# Mutating a minibinder against ribosomal protein L29

The starting design is a helical minibinder of 91 residues that rests its second and third helices against 50S ribosomal protein L29 from an unclassified member of the Acidobacteriota. All structures and outcomes here are computed rather than measured, with each effect found by comparing predicted interfaces.

Target sequence: MGFMGGSAPAMASQICEGFILVSLATLKGLTPAELNMLRVEVEKLLREVRATTPAGDDAPANQVRNRKIARLSSAMQVVSSKLVTRS

Starting design: SNPEEVFKKALNYLKKLLKKYPIPQIAHILYVVSQVSIAFKRGELSKKETIRDLNPVINAIKDVIEEHPEIPPKDLERLIEILEEIKELLQ

Folding the sequences together gives this model.
């Protein structure tokens, strides 16, 4: 298995926190099965972050949430694109 | 300039930044830009795909500006300028 971070859940967590960037180039080493595993974990985290609702006047917390959503959404798009092209 | 020369400029600048500010986010950005550069050079990425891969990198650099006030913002803004130049050349 070639997951950055050691596992699909760990990689998804580090994508969420901004420590791993997903690109077509960097996903080149993952098999379709590994890409699907990553997709599932990223999708799970995206759902969890979207369910989190900071107080409306807590601008820093809302900014953190928005950055996490942006990172996970970007990763979903790239992983899905790579799965369609069969790497 | 051609895109490959500007990629080399970006990579050299990133190596310098990492030496000066040894944080994992900069190390990872260097790794990703290196991999995008290699894939583009090999013809494995189209111009459009290369631009798409660079957009999250630019956003990550903006996050570093925000999260690391100890780093002069213009050092990181200079990197963004170099990456935007690559995107412009690829359009």
């Amino acid at each position: 298995m070639g997951f950055m971070g050691g596992s699909a859940p760990a990689m998804a967590s580090q994508i969420c926190e901004g420590f791993i960037l997903v690109s077509l180039a960097t996903l080149k080493g993952l098999t379709p099965a590994e890409l699907n595993m990553l997709r599932v974990e990223v999708e799970k985290l995206l759902r969890e972050v979207r369910a989190t609702t900071p107080a409306g006047d807590d601008a820093p917390a809302n900014q953190v949430r928005n950055r996490k959503i942006a990172r996970l959404s970007s990763a979903m798009q790239v992983v899905s694109s790579k799965l369609v092209t069969r790497s | 300039s051609n895109p490959e020369e500007v990629f080399k400029k970006a990579l050299n600048y990133l190596k310098k930044l990492l030496k000066k500010y040894p944080i994992p986010q900069i190390a990872h950005i260097l790794y990703v830009v290196s991999q995008v550069s290699i894939a583009f050079k090999r013809g494995e990425l189209s111009k459009k795909e290369t631009i798409r891969d660079l957009n999250p990198v630019i956003n990550a650099i903006k996050d570093v500006i925000e999260e690391h006030p100890e780093i002069p913002p213009k050092d990181l803004e200079r990197l963004i300028e170099i990456l935007e130049e690559i995107k412009e050349l690829l359009q």

On binder helix 2, His28 lies against the target's Met4 and its hydrophobic loop residues Phe19, Ile20 and Leu21, and hydrogen bonds to the Leu21 backbone. On binder helix 3, Asp53 hydrogen bonds to the backbone of target Leu24 and Ala25. Farther along, the binder's Asp63, Glu66 and Glu67 form salt bridges with a pair of target arginines, Arg67 and Arg71.

Each trial makes one mutation in the best binder so far, called the reference.

## Trial 1: Ile29Asp

Ile29Asp leaves the prediction essentially unchanged, so the starting design remains the reference. Both side chains only graze target Leu21, which suggests that this helix 2 position contributes little to the interface.

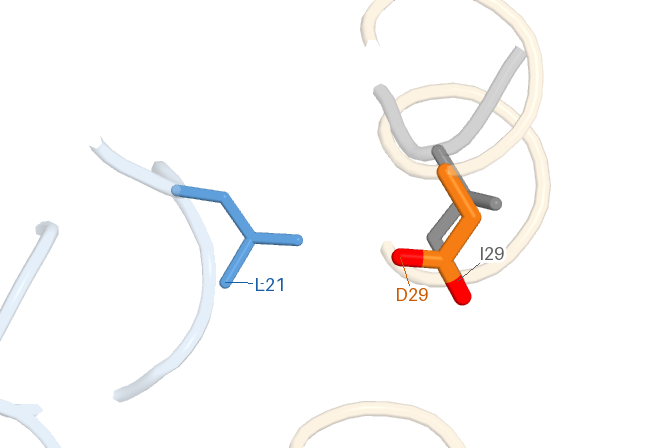
Ile29Asp beside target Leu21, with the old side chain in gray, the new one in orange and the target in blue. Dashes in these pictures mark polar contacts in a single prediction; the description keeps to bonds found in a majority of the models.

## Trial 2: Glu67Asp

Glu67Asp is predicted to be neutral and is not kept. Glutamate forms salt bridges with target Arg67 and Arg71, whereas the shorter aspartate reaches only Arg67. Binder Asp63 gains a bridge to that same arginine, which may compensate.

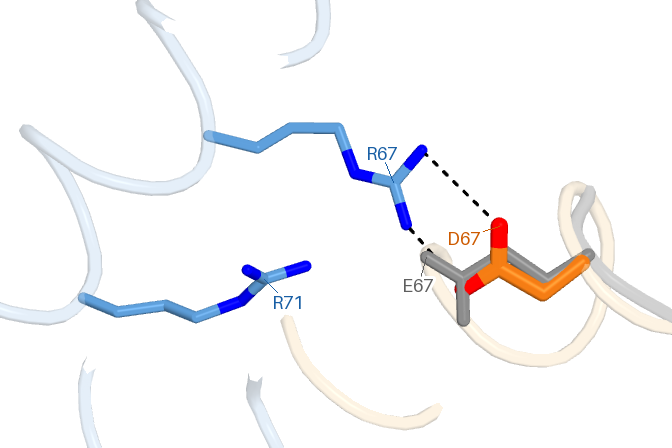
Glu67Asp with target Arg67 and Arg71.

## Trial 3: His28Tyr

His28Tyr causes a large predicted loss and is discarded. Histidine fits against the target loop and bonds to its backbone, but with tyrosine the binder cannot be placed reliably. The larger ring may be unable to make the same bond, although there are no dependable new contacts to inspect.

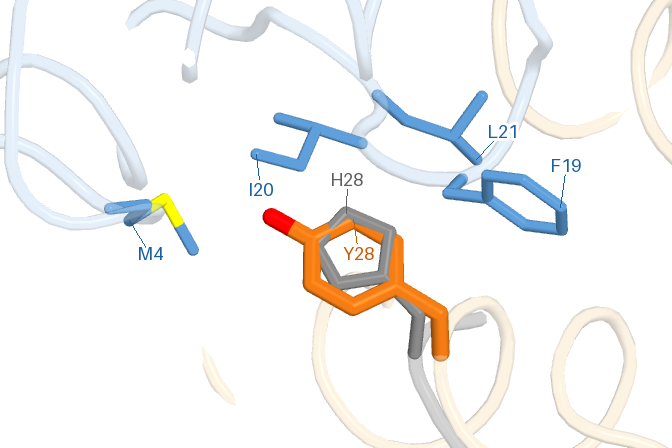
His28Tyr with target Met4, Phe19, Ile20 and Leu21.

## Trial 4: Val36Thr

With Val36Thr, the prediction hardly moves and the reference stands. Valine brushes target Ser23 and Ala25, while the similarly sized threonine brushes only Ala25. Its hydroxyl finds no hydrogen bond partner on the target.

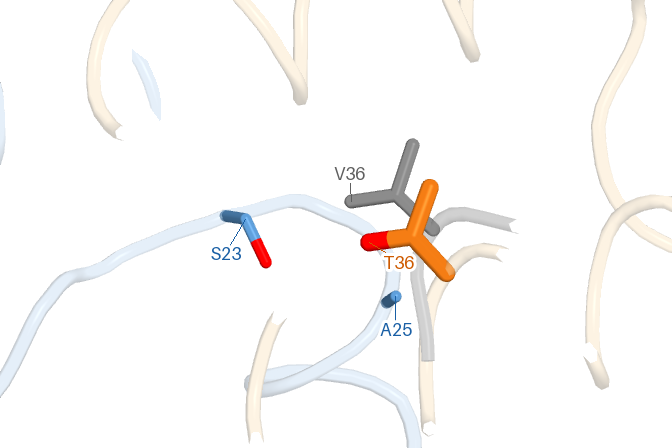
Val36Thr near target Ser23 and Ala25.

## Trial 5: His28Leu

A predicted loss follows from His28Leu, which is dropped. The binder's placement becomes uncertain. Leucine might seem suited to the target's hydrophobic loop, but its side chain cannot replace histidine's hydrogen bond to Leu21, so nonpolar contact alone is probably insufficient here.

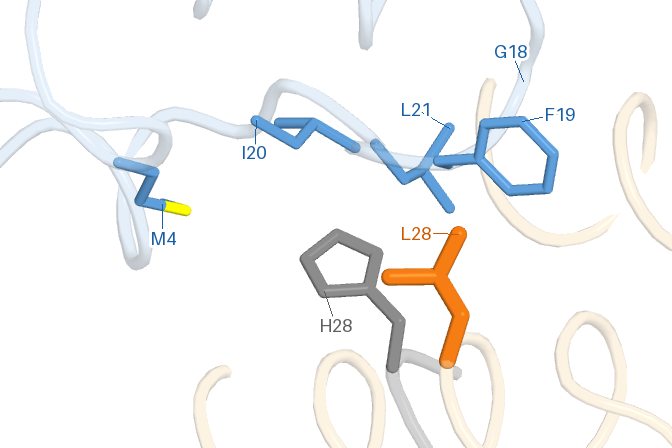
His28Leu with target Met4 and the loop from Gly18 to Leu21.

## Trial 6: Asp53Glu

Asp53Glu gives a predicted loss and is set aside. Aspartate lies against target Ser23 and Leu24 and bonds to the backbone where a target helix begins; the glutamate variant has no trustworthy modelled arrangement. A helix's first turn exposes amide groups that suit a carboxylate, and one extra methylene plausibly spoils the alignment.

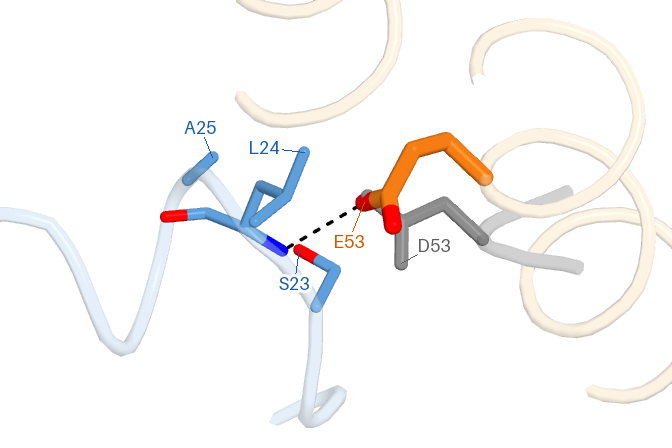
Asp53Glu with target Ser23, Leu24 and Ala25.

## Trial 7: His28Glu

His28Glu brings a large predicted gain and becomes the reference. Glutamate gives up the contact with target Met4 but keeps those with Phe19, Ile20 and Leu21, including the backbone hydrogen bond. Elsewhere, binder Glu67 settles against target Arg67.

These small differences do not by themselves explain so large an effect. One possibility is that a flexible, charged acceptor makes a better backbone hydrogen bond than histidine does, while its methylenes preserve the packing.

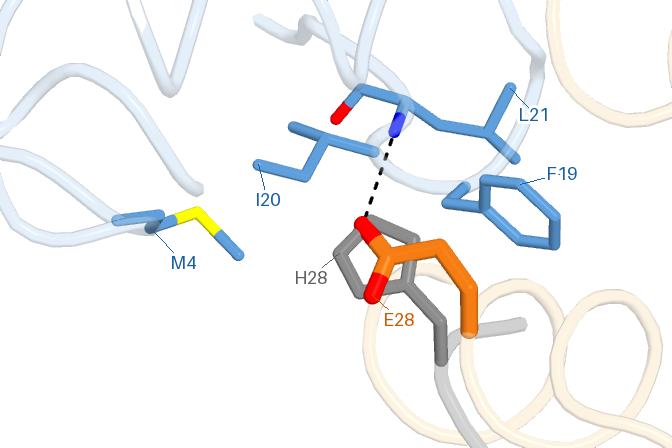
His28Glu with target Met4, Phe19, Ile20 and Leu21.

## Trial 8: Ala39Val

Added to His28Glu, Ala39Val yields neither a predicted gain nor a loss and is not retained. Alanine scarcely reaches target Ala25, whereas valine rests against both Ala25 and Lys28. More contact does not necessarily make a better interface.

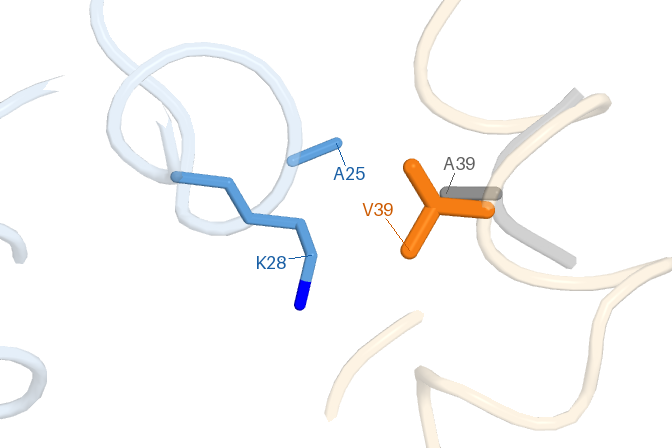
Ala39Val beside target Ala25 and Lys28.

## Trial 9: Asp63Met

Asp63Met produces a predicted gain, making His28Glu/Asp63Met the reference. Aspartate touches target Arg67 and forms a salt bridge with Arg71. Methionine gives up the bridge and lies against both arginines, while binder Val57 gains contact with target Leu21.

Arginine offers a hydrocarbon stem as well as a charge. With binder Glu66 and Glu67 already supplying acids nearby, a longer neutral side chain that covers the arginines may be worth more than another carboxylate.

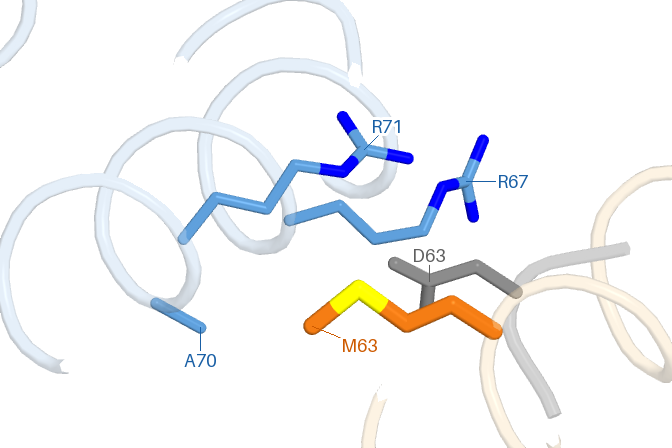
Asp63Met with target Arg67, Ala70 and Arg71.

## Trial 10: Ala39Met

Ala39Met is rejected with a large predicted loss. Like valine, methionine extends beyond alanine to meet target Ala25 and Lys28, but here binder Gln35 loses its contact with target Thr26. The long side chain may crowd this part of the interface and disturb neighboring packing.

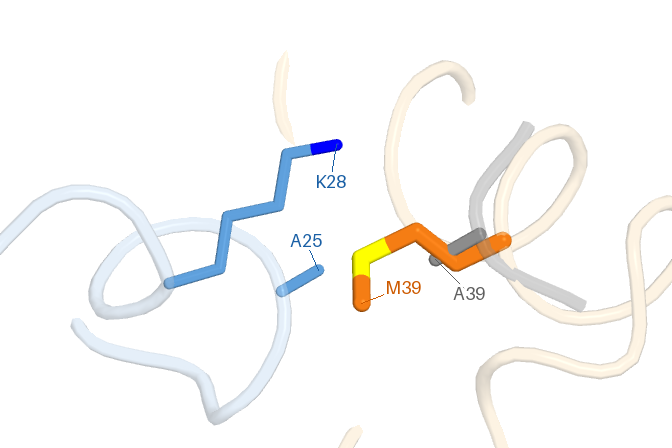
Ala39Met beside target Ala25 and Lys28.

## Trial 11: Met63Gln

Met63Gln comes out level with the reference, so methionine stays. Glutamine keeps the packing against target Arg67 and Arg71 and adds a hydrogen bond to Arg71. The tie suggests that what the two residues share, length and neutrality, matters more than polarity.

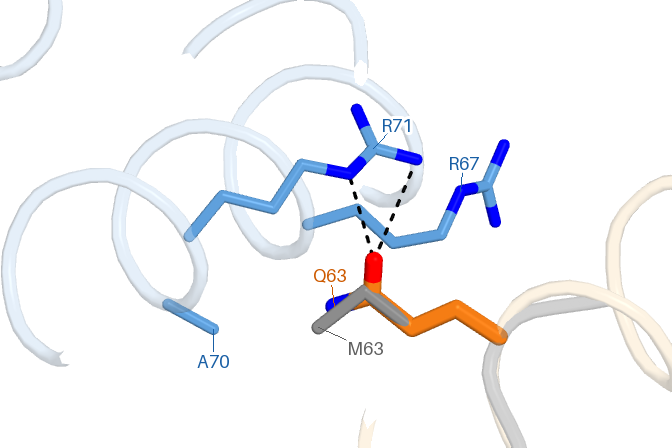
Met63Gln with target Arg67, Ala70 and Arg71.

## Trial 12: Glu67Lys

The charge reversal Glu67Lys leads to a large predicted loss and is not adopted. The salt bridges to target Arg67 and Arg71 disappear, leaving only a glancing contact with Arg67. Since aspartate is tolerated here, negative charge appears to be the important property.

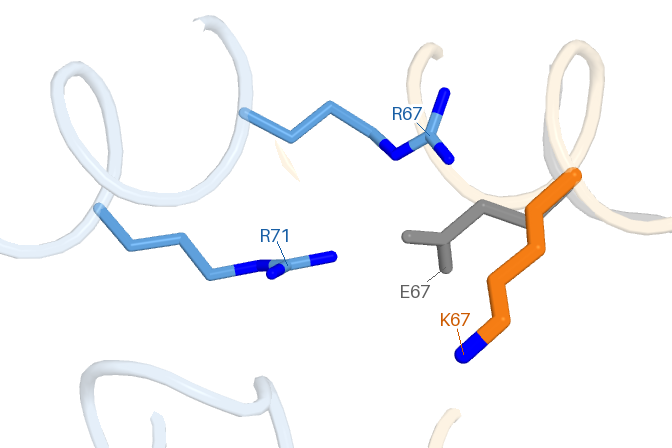
Glu67Lys with target Arg67 and Arg71.

## Trial 13: Lys62Arg

No appreciable predicted change comes from Lys62Arg, and lysine remains. Neither side chain makes a consistent contact with the target, and the exchange preserves the charge on helix 3.

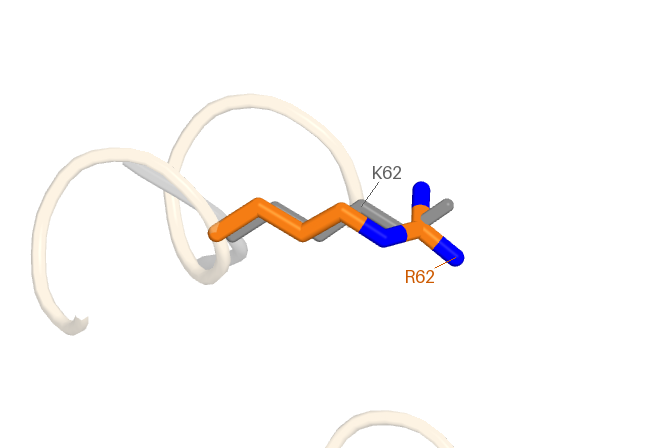
Lys62Arg, with no target residue near enough to be drawn.

## Trial 14: Asp53His

Asp53His incurs a large predicted loss, so aspartate is retained. The variant cannot be positioned on the target with any certainty. Histidine is bulkier and lacks the carboxylate, so it probably cannot reproduce aspartate's bonds to the backbone of target Leu24 and Ala25.

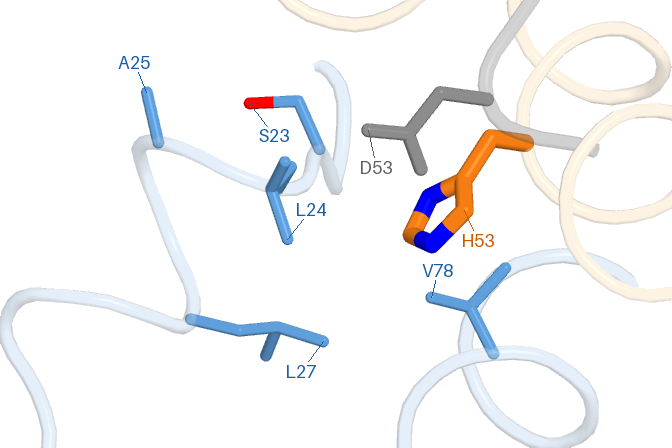
Asp53His with target Ser23, Leu24, Ala25, Leu27 and Val78.

## Trial 15: Val36Ile

Val36Ile is neutral in the prediction and is not carried forward. In the current reference, valine already sits against target Ala25. Isoleucine does the same, and its extra carbon finds no new partner.

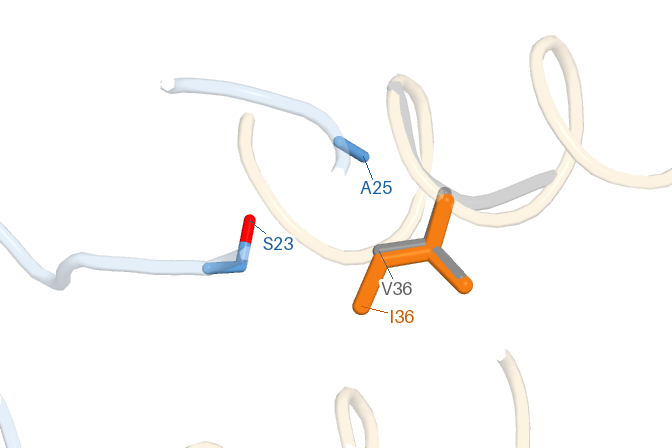
Val36Ile near target Ser23 and Ala25.

## Trial 16: Pro56Phe

The prediction holds steady with Pro56Phe, leaving the reference as it is. Proline skims target Leu21, Val22, Ser74 and Val78, whereas phenylalanine makes firmer contact with Val78 alone. Binder Glu66 also gains packing against target Arg67, with no evident net benefit.

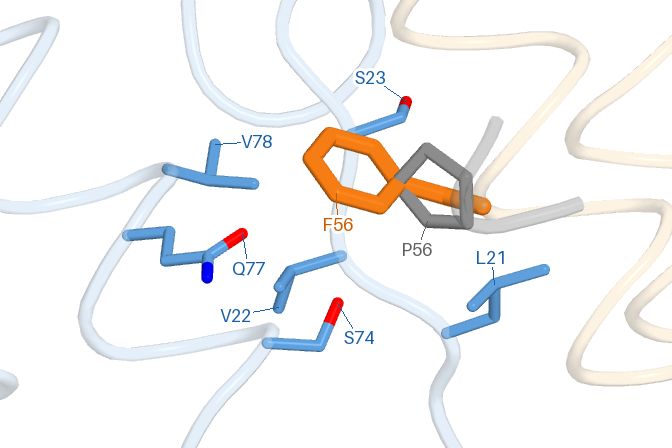
Pro56Phe with target Leu21, Val22, Ser23, Ser74, Gln77 and Val78.

## Trial 17: Glu28Asp

Glu28Asp results in a predicted loss, and glutamate stays. Aspartate still touches target Phe19 and Ile20 and bonds to the Leu21 backbone, but it no longer packs against Leu21. Because the charge is the same, glutamate's additional reach is the likely advantage.

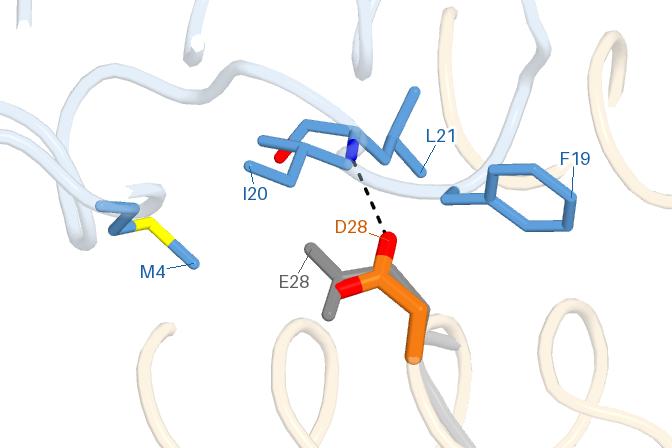
Glu28Asp with target Met4, Phe19, Ile20 and Leu21.

## The resulting design: His28Glu/Asp63Met

The best design carries His28Glu/Asp63Met. It shows a large predicted gain over the start, and its interface is modelled with confidence.

Final sequence: SNPEEVFKKALNYLKKLLKKYPIPQIAEILYVVSQVSIAFKRGELSKKETIRDLNPVINAIKMVIEEHPEIPPKDLERLIEILEEIKELLQ

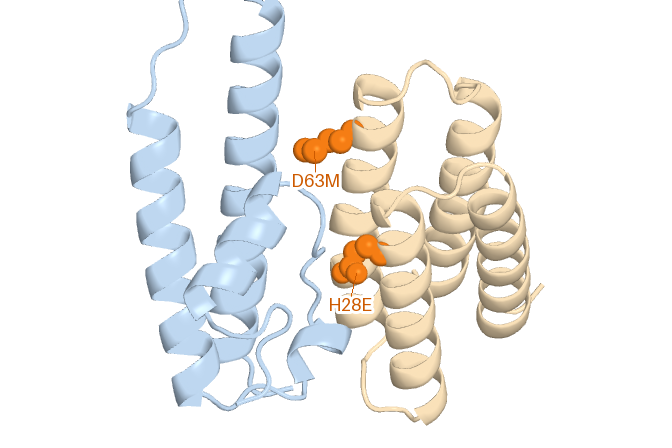
The final complex, with the target in pale blue, the binder in pale orange and the His28Glu/Asp63Met side chains as orange spheres.

## What this target wants from a binder

The predictions favor two acidic side chains anchored to the target's backbone, each of a particular length. At binder position 28, glutamate combines a hydrogen bond to target Leu21 with packing along the loop from Phe19 to Leu21; histidine, aspartate, leucine and tyrosine all fare worse. At binder position 53, the shorter aspartate suits the start of the target helix at Leu24 and Ala25, and neither glutamate nor histidine substitutes for it.

Opposite target Arg67 and Arg71, the predictions favor an acid at binder position 67 and a long, neutral side chain, methionine or glutamine, at position 63. They argue against a positive charge at 67 and against a side chain as long as methionine at 39, where alanine or valine fits. Binder positions 29, 36, 56 and 62 accept the substitutions tried but gain nothing from them, so predicted binding appears to depend more on matching reach and charge at the key positions than on adding bulk around them.